A binder for this site on the HTH-type transcriptional regulator McbR faces a mixed chemical problem: the mostly helical surface sets leucines, methionine and tyrosines among acidic and neutral polar side chains. Covering the greasy groups risks taking water away from their polar neighbours. The candidate here was a nanobody. Every structure and binding effect below came from computation, not from an experiment.

Target: MVLNTALNASAEKSKKQLVYDYLKEQIITNELPPGTLLVERQLCTMLDASRTPIREAIQQLVSENLVTSIPTKGCFVSEVRYEDIAQLYDVREYLEKLAGKLCSQNILPAQLQNLRELAITMTQKLQEGDLDTFYETDTEFHLNLIRYSRNTFLIGSYESLYPQILRITYLIHSVPSGLSEADCYHLKIVDALEHHDPQDAEYQIGEHIRICKANYLKLFAPNLY

Starting nanobody: QGQLVESGGGLVQPGGSLRLSCADAGDGFILSEMAWYRQAPGKERELVARINFLGIPEYADFVKGRFTISRDNAKSTLYLQMNSLKPEDTAMYYCARIERISLFKKEYYWGQGTRVTVSA

Folding the sequences together gives this model.
Amino acid sequence: MVLNTALNASAEKSKKQLVYDYLKEQIITNELPPGTLLVERQLCTMLDASRTPIREAIQQLVSENLVTSIPTKGCFVSEVRYEDIAQLYDVREYLEKLAGKLCSQNILPAQLQNLRELAITMTQKLQEGDLDTFYETDTEFHLNLIRYSRNTFLIGSYESLYPQILRITYLIHSVPSGLSEADCYHLKIVDALEHHDPQDAEYQIGEHIRICKANYLKLFAPNLY
Amino acid sequence: QGQLVESGGGLVQPGGSLRLSCADAGDGFILSEMAWYRQAPGKERELVARINFLGIPEYADFVKGRFTISRDNAKSTLYLQMNSLKPEDTAMYYCARIERISLFKKEYYWGQGTRVTVSA
């Protein structure tokens, strides 16, 4: 989303929300890499905003751990640490397992069809070498799995982690590593849901996330930061 | 939208310097990633340097230490200062404005290019 177009086209969003969405996108896409100092005066000029919406947007990013506030030194784009990736994926695994269990019992036919179409698209795009579309579709698949559970506390918990999940996914999206092995589980998950098999859904999700976690941790070895 | 217009290319002796400029007539310069690419005869277009909207640069391995990318947001102009030029730097140099169209996808807008020739 181009910021200038969004700022001009949306009368419904506050200036703070537009600044927040833009900065979050820049952090997730590594245009603002880890350790970057966020200078309020520069941001006010570049984003055509006063200090208040800039400060409020930065504080929201701090509350989401995308930005780290260091007393007397300022606000910096947070580091992506090996340990944080591992801990995040431990939580992600169990949230998605719960979503699979609930979906195996209550997913609607149209929702199941949507997940199947996404899984097929992912395999096709991976074979074509279109990694951008592959990862866009992958993030949609997993978010929809959570949302189709219809458990509002599960959805809220996952969505609070989602910016960090996206950030990690973006950092690895241009590096080929084990994608075919991980991808094969998407259709297995859908099949488990279609058969109303909660134990199989949990197993397939667990194996998928475990493989992704292992591959991503290799890429974030200490020599990357 | 807008057009990117490169200038500052030319013929130079080895060891010489050139400063390339890229004027962006559109509205997207300030918030965009900007870059210089080059294409030598018979080769693929390759990244020389990029610079994000905050002015943080990144260089290809072959040009570090010799070239400096910079941006002047007030003039909507991208620069490439090229020092210690070598014959292998001979190429058509292109300015690019890079706009994100979705989280994982970028769109590239190219200038017409400016020729740099380093003759022995």

Numbering runs sequentially along each chain and follows no antibody scheme. Each round modified the best design so far, the incumbent.

### Round 1: positions 33 and 103

The replacements were E33→N in CDR1 and L103→I in CDR3. The starting nanobody could not be placed reliably, so the old contacts were unknown. With this pair, the predicted association improved greatly, and the variant became the incumbent.

N33 hydrogen-bonded to target Q26 and lay against E31, while I103 rested on target I28 and T29. Removing a negative charge near E31 may have helped, as may the branching of isoleucine, but the effects were not separated.

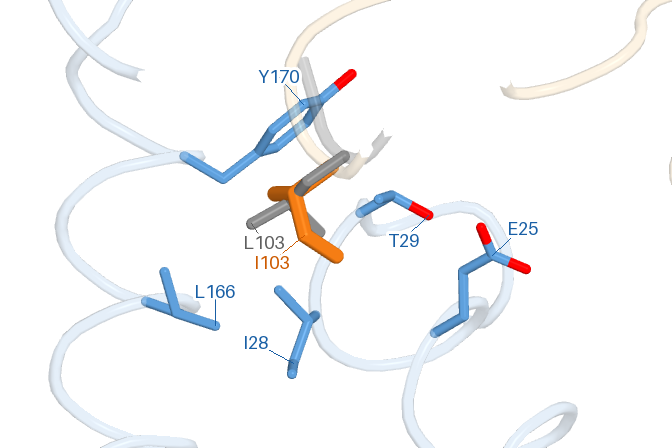
L103→I, with the old side chain gray, the new one orange, and target E25, I28, T29, L166 and Y170 blue. Each close-up shows one of several predicted models, with close polar atoms joined by dashes; only those that persist from model to model count as bonds in the text.

### Round 2: position 101

I101→L changed a CDR3 residue with no stable target contact. The variant was predicted to bind more strongly than the incumbent and replaced it.

L101 had no stable contact either. Elsewhere, binder L31 gained target M46 and binder L54 lost target Q42. An indirect effect on loop shape is possible, but the contacts did not explain the gain.

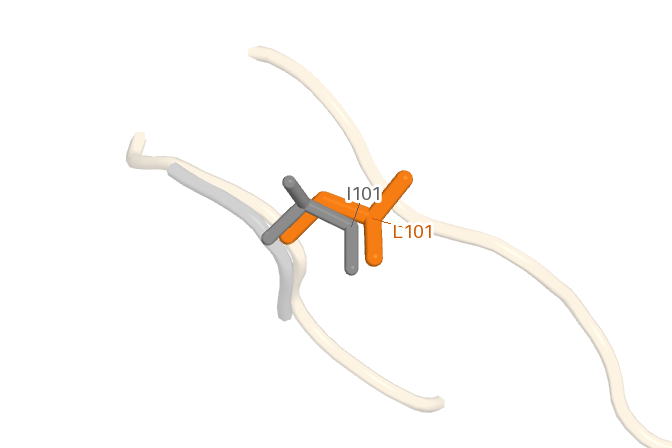
I101→L, with no target residue near enough to draw.

### Round 3: positions 31 and 103

L31→W in CDR1 came with I103→L. L31 had touched target L3, Y22, M46 and L47, with a backbone hydrogen bond to Y22, and I103 had touched I28 and T29. Once both were in, expected affinity was much lower, so the incumbent stayed.

W31 lost M46, and L103 traded target T29 for L166. New polar contacts elsewhere, including a salt bridge from binder R100 to target E25, did not compensate. Shape probably mattered beyond hydrophobicity, at either position or both.

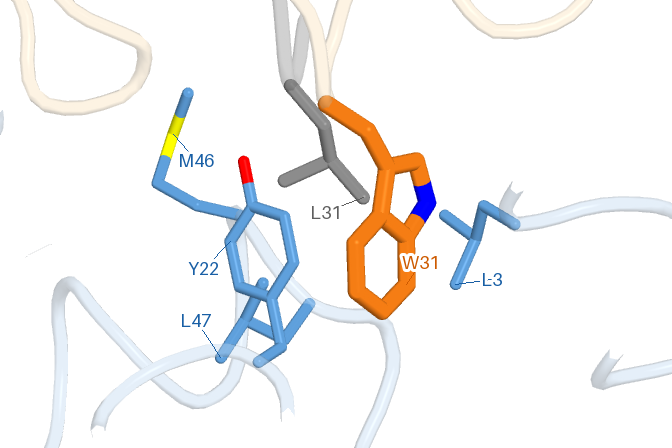
L31→W beside target L3, Y22, M46 and L47.

### Round 4: positions 31 and 53

L31→Y was paired with F53→Q in CDR2. Both old residues had touched target Y22 and M46, with F53 also covering Q26 and L32. With these replacements, the modelled association deteriorated, and neither was kept.

Y31 lay against target V2 and N4 instead, and Q53 only hydrogen-bonded to Y22. The likely cost was the loss of their shared hydrophobic patch.

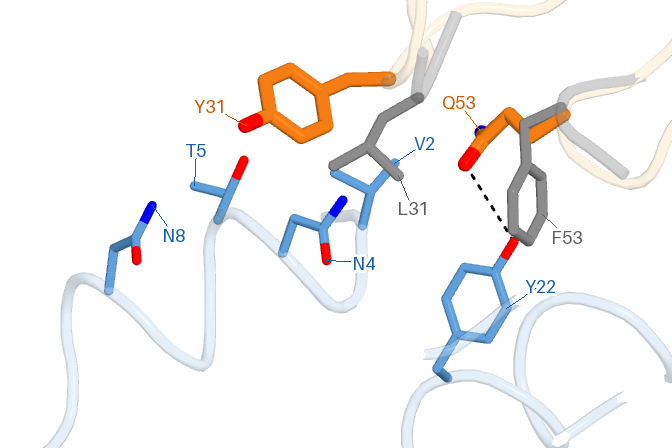
L31→Y and F53→Q near target V2, N4, T5, N8 and Y22, with the old binder overlaid on the new pose.

### Round 5: positions 28 and 33

G28→A and N33→Q both fell in CDR1. G28 had no persistent contact, while N33 had engaged target Q26 and E31. The variant was predicted to bind about as strongly as the incumbent, which remained.

A28 found no steady partner, and Q33 moved the hydrogen bond from Q26 to E31. Nearby binder residues lost target M46 but gained Q42 and L43, perhaps an even trade.

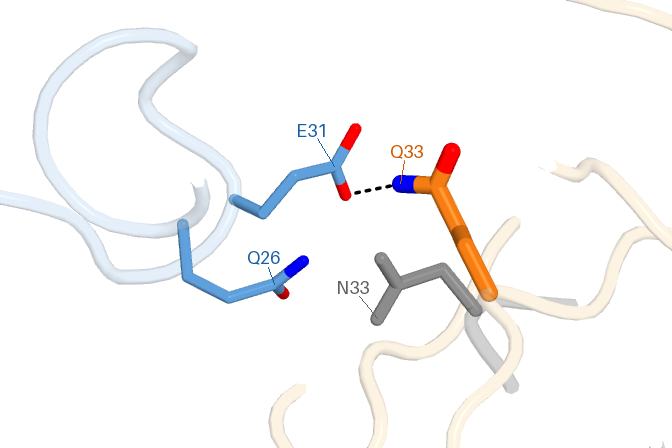
N33→Q with target Q26 and E31.

### Round 6: positions 33 and 54

N33→Q, beside target Q26 and E31, was combined with L54→A in CDR2, where leucine had touched target L32 and M46. With both in the sequence, computed affinity fell sharply, and the pair was dropped.

Q33 bonded to E31, A54 only grazed the leucine's partners, and the binder shifted. Since Q33 had been tolerated in round 5, losing the leucine's bulk was the likelier cause.

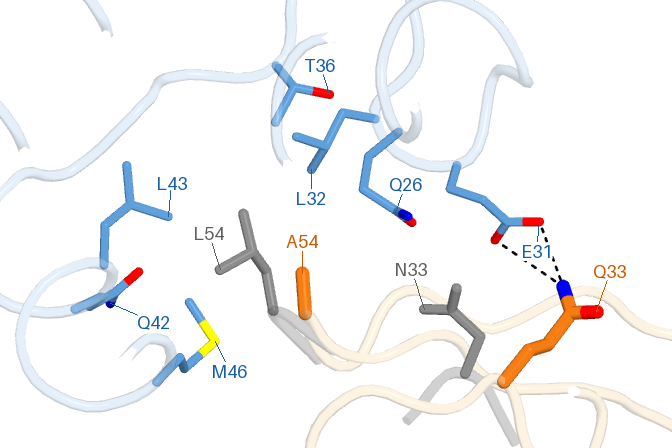
L54→A and N33→Q among target Q26, E31, L32, T36, Q42, L43 and M46.

### Round 7: positions 30 and 103

I30→W altered a CDR1 contact with target M46, and I103→D altered the contact with I28 and T29. With this pair, the predicted association deteriorated badly, leaving the incumbent in place.

W30 still reached M46, but D103 left I28 and T29 and merely brushed target L166. A carboxylate is costly to bury against nonpolar groups, making D103 the stronger suspect, though it was not tested alone.

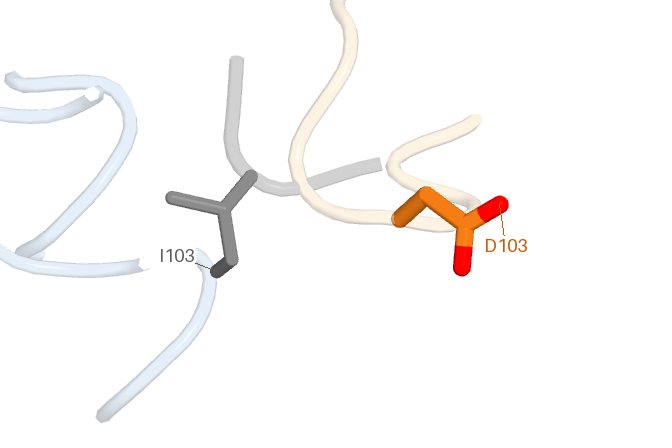
I103→D, with the old binder overlaid on the new pose and no target residue near enough to draw.

### Round 8: position 104

F104→W enlarged a CDR3 ring that had sat among target D132, Y135, E136, T139, L166, T169, Y170 and H173. The variant was expected to bind about as well as the incumbent and was not adopted.

W104 occupied the same site without touching D132 or L166. Apparently either aromatic ring could fit.

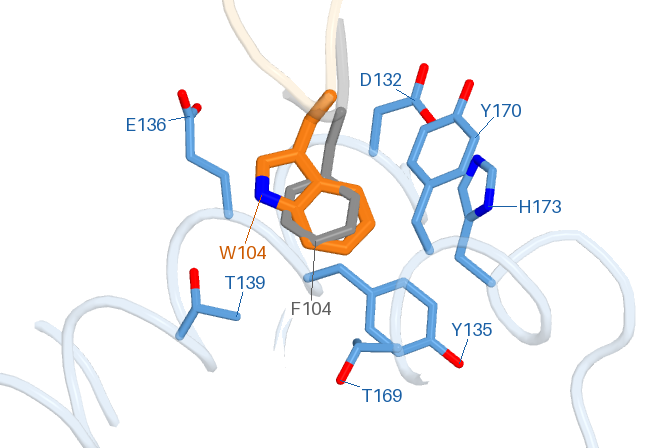
F104→W among target D132, Y135, E136, T139, T169, Y170 and H173.

### Round 9: positions 33 and 104

N33→Q and F104→W together changed the contact with target Q26 and E31 and the ring beside Y135 and Y170. Once both were in, predicted affinity was essentially unchanged, and the incumbent stayed.

Q33 touched E31 without a hydrogen bond, and W104 kept most of the ring's neighbours. This fitted the earlier signs that each was tolerated.

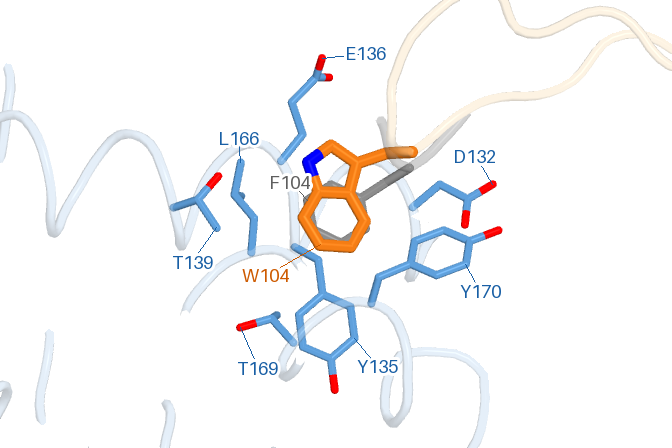
F104→W with target D132, Y135, E136, T139, L166, T169 and Y170.

### Round 10: position 52

N52→L replaced a CDR2 amide that had hydrogen-bonded to the backbone of target E31. With leucine there, the modelled association deteriorated severely, and N52 was retained.

L52 touched target E31 and P33, but its side chain could not make that bond. Binder L31 also lost target Y22 and L47, suggesting that N52 helped position more than its own loop.

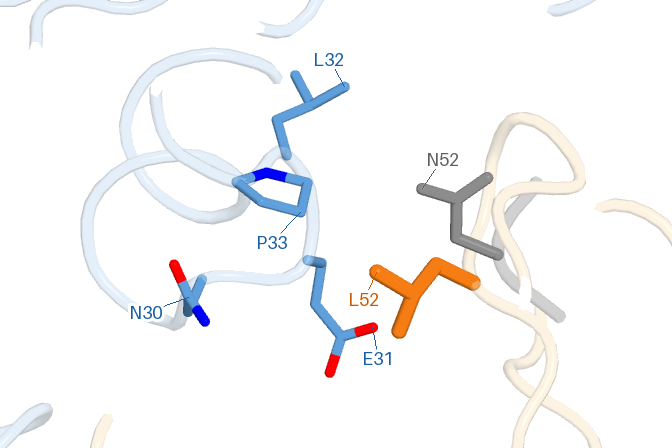
N52→L beside target N30, E31, L32 and P33.

### Round 11: positions 33 and 104

N33→M was combined with F104→W. N33 had bonded to target Q26 and touched E31, and F104 had filled the site around Y135 and Y170. The variant was predicted to bind more strongly and became the incumbent.

M33 lay along E31, and W104 contacted target Y135, E136, T169, Y170 and H173. W104 had been neutral with either N33 or Q33, which pointed to methionine as the difference. Its flexible, nonpolar chain may cover the methylenes of E31 without the cost of dehydrating an amide.

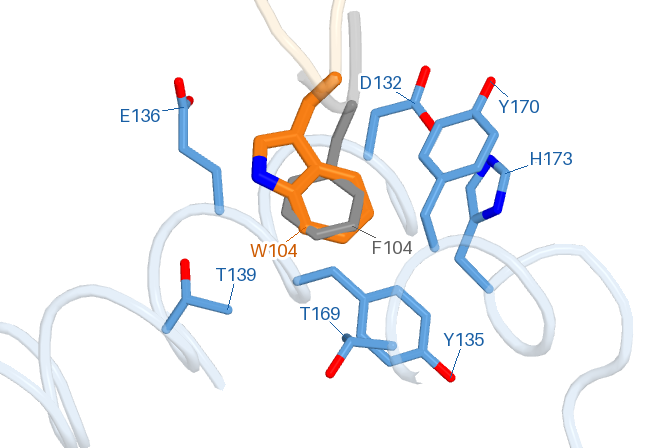
F104→W surrounded by target D132, Y135, E136, T139, T169, Y170 and H173.

### Round 12: position 104

W104→R put a cation where the indole had met target Y135, E136, T169, Y170 and H173. Once arginine was in, expected affinity was far lower, and W104 stayed.

R104 formed a salt bridge with target E140 but lost all those partners, and binder R100 lost its hydrogen bond to Y170. The ion pair was apparently a poor substitute for broad aromatic packing.

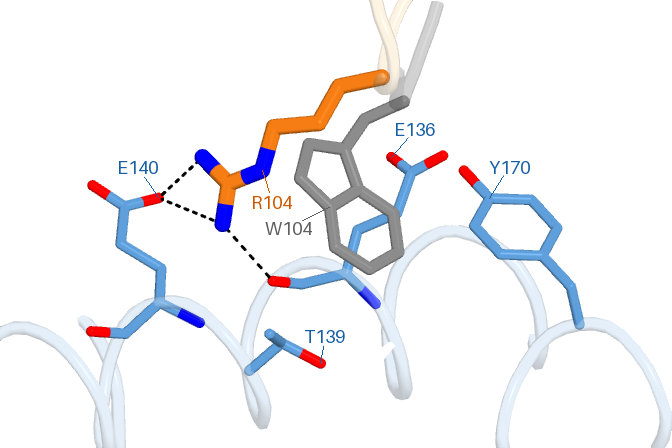
W104→R near target E136, T139, E140 and Y170, with the old binder overlaid on the new pose.

### Round 13: positions 33 and 107

M33→Q came with E107→Y in CDR3. M33 had touched target E31, while E107 had no regular partner. With these replacements, the computed association weakened, and both were discarded.

Q33 still touched E31 and Y107 gained nothing, so contacts alone did not explain it. Rounds 9 and 11 suggested that losing methionine could be enough.

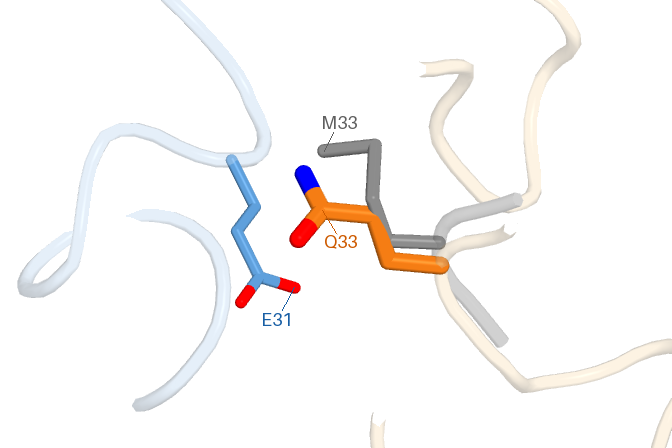
M33→Q beside target E31.

### Round 14: positions 103 and 105

I103→V and K105→R both changed CDR3. I103 had touched target E25, I28 and T29, and K105 had hydrogen-bonded to T133. The variant was predicted to bind about as strongly as the incumbent and was not carried forward.

V103 kept I28 and T29 and reached target L166 and Y170. R105 kept the bond and added a salt bridge to target E136, with no evident net benefit. Valine shares isoleucine's β-branching, which may explain the tolerance.

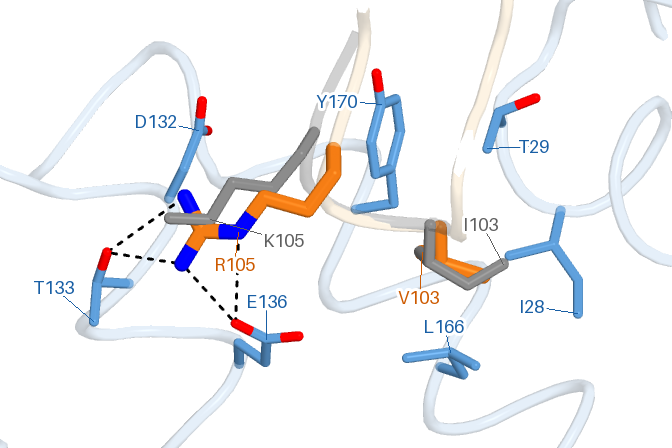
I103→V and K105→R with target I28, T29, D132, T133, E136, L166 and Y170.

### Round 15: positions 31 and 103

L31→N changed the residue lying against target Y22 and L47, and I103→F the one against E25, I28 and T29. Once both were in, modelled affinity dropped steeply, and the incumbent stood.

N31 kept only the backbone bond to Y22. F103 gained target L166 and a backbone bond to Y170 but, like L103 earlier, lost T29. Either loss of packing could have contributed.

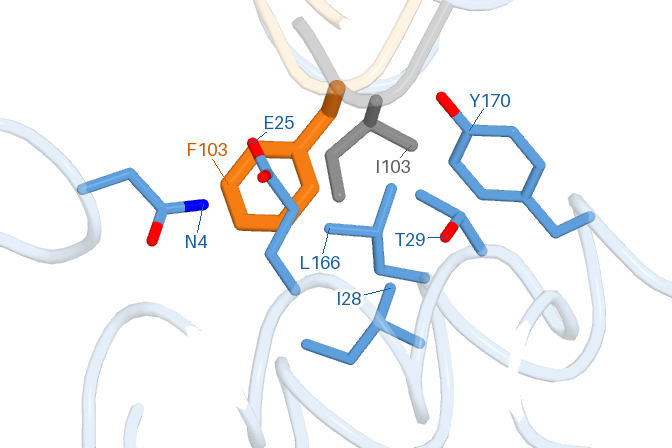
I103→F near target N4, E25, I28, T29, L166 and Y170.

### Round 16: positions 52 and 103

N52→K was paired with I103→A. N52 had bonded to the target E31 backbone, and I103 had covered E25, I28 and T29. With this pair, the predicted association deteriorated greatly, and neither was kept.

No reliable binding geometry emerged, so there were no new contacts to interpret. Lysine may have been too long for the backbone bond, or alanine too small for its patch.

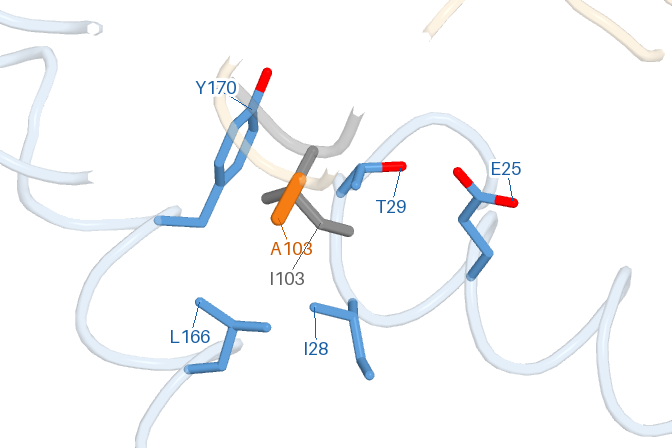
I103→A with target E25, I28, T29, L166 and Y170.

### Round 17: position 104

W104→E put an acid where the ring had contacted target Y135, E136, T169, Y170 and H173. The variant was predicted to bind far less strongly than the incumbent and was rejected.

E104 touched only E136, itself acidic, and binder R100 again lost its bond to Y170. Repulsion may have contributed, but as both charges fared badly, losing the ring was the simpler explanation.

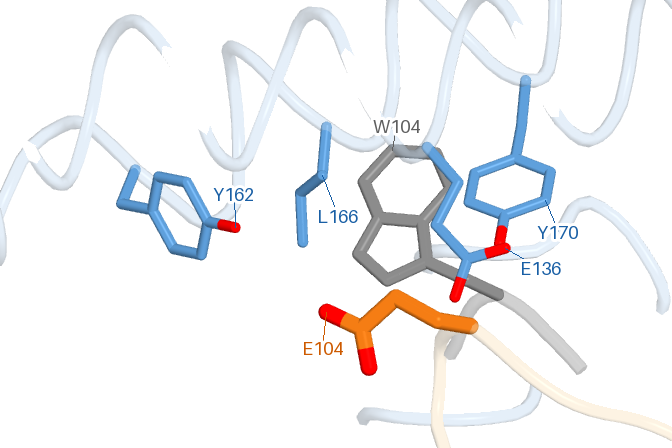
W104→E near target E136, Y162, L166 and Y170, with the old binder overlaid on the new pose.

### What the predictions favored

The best design came from round 11 and carried E33→M, I101→L, L103→I and F104→W. It had a confidently modelled interface and was predicted to bind far better than the start.

Final nanobody: QGQLVESGGGLVQPGGSLRLSCADAGDGFILSMMAWYRQAPGKERELVARINFLGIPEYADFVKGRFTISRDNAKSTLYLQMNSLKPEDTAMYYCARIERLSIWKKEYYWGQGTRVTVSA

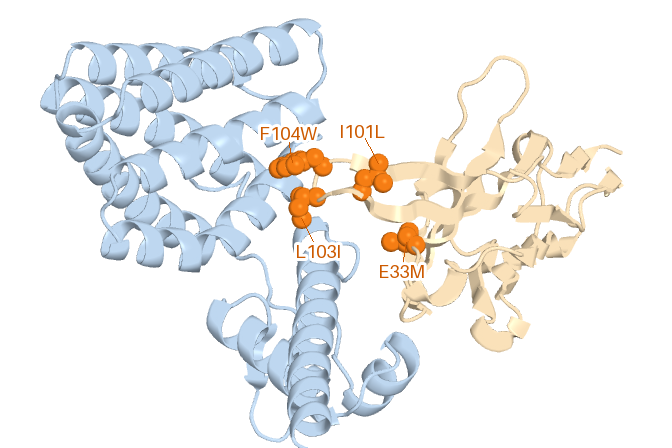
The final complex, with the target pale blue, the binder pale orange, and side chains that differ from the start as orange spheres.

In CDR3, the predictions favored an aromatic residue, F or W, at 104 against target Y135, Y170 and H173, and a β-branched hydrophobe, I or V, at 103 against target I28 and T29. The evidence for 103 came entirely from paired replacements. Leucine was preferred to isoleucine at 101 for unclear reasons. Binder R100 added polar links to target T29, E31 and Y170, and K105 to T133.

In the other loops, they favored methionine at 33 against target E31 and asparagine at 52 to bond to that residue's backbone. Binder L31, F53 and L54 covered the patch around target Y22, L32, M46 and L47, and every variant that altered one of them fared worse, though always with a second replacement.

The predictions argued against a charge at 104, a leucine at 52 and, less directly, against shrinking 54 or abandoning β-branching at 103. An added salt bridge never made up for lost hydrophobic fit.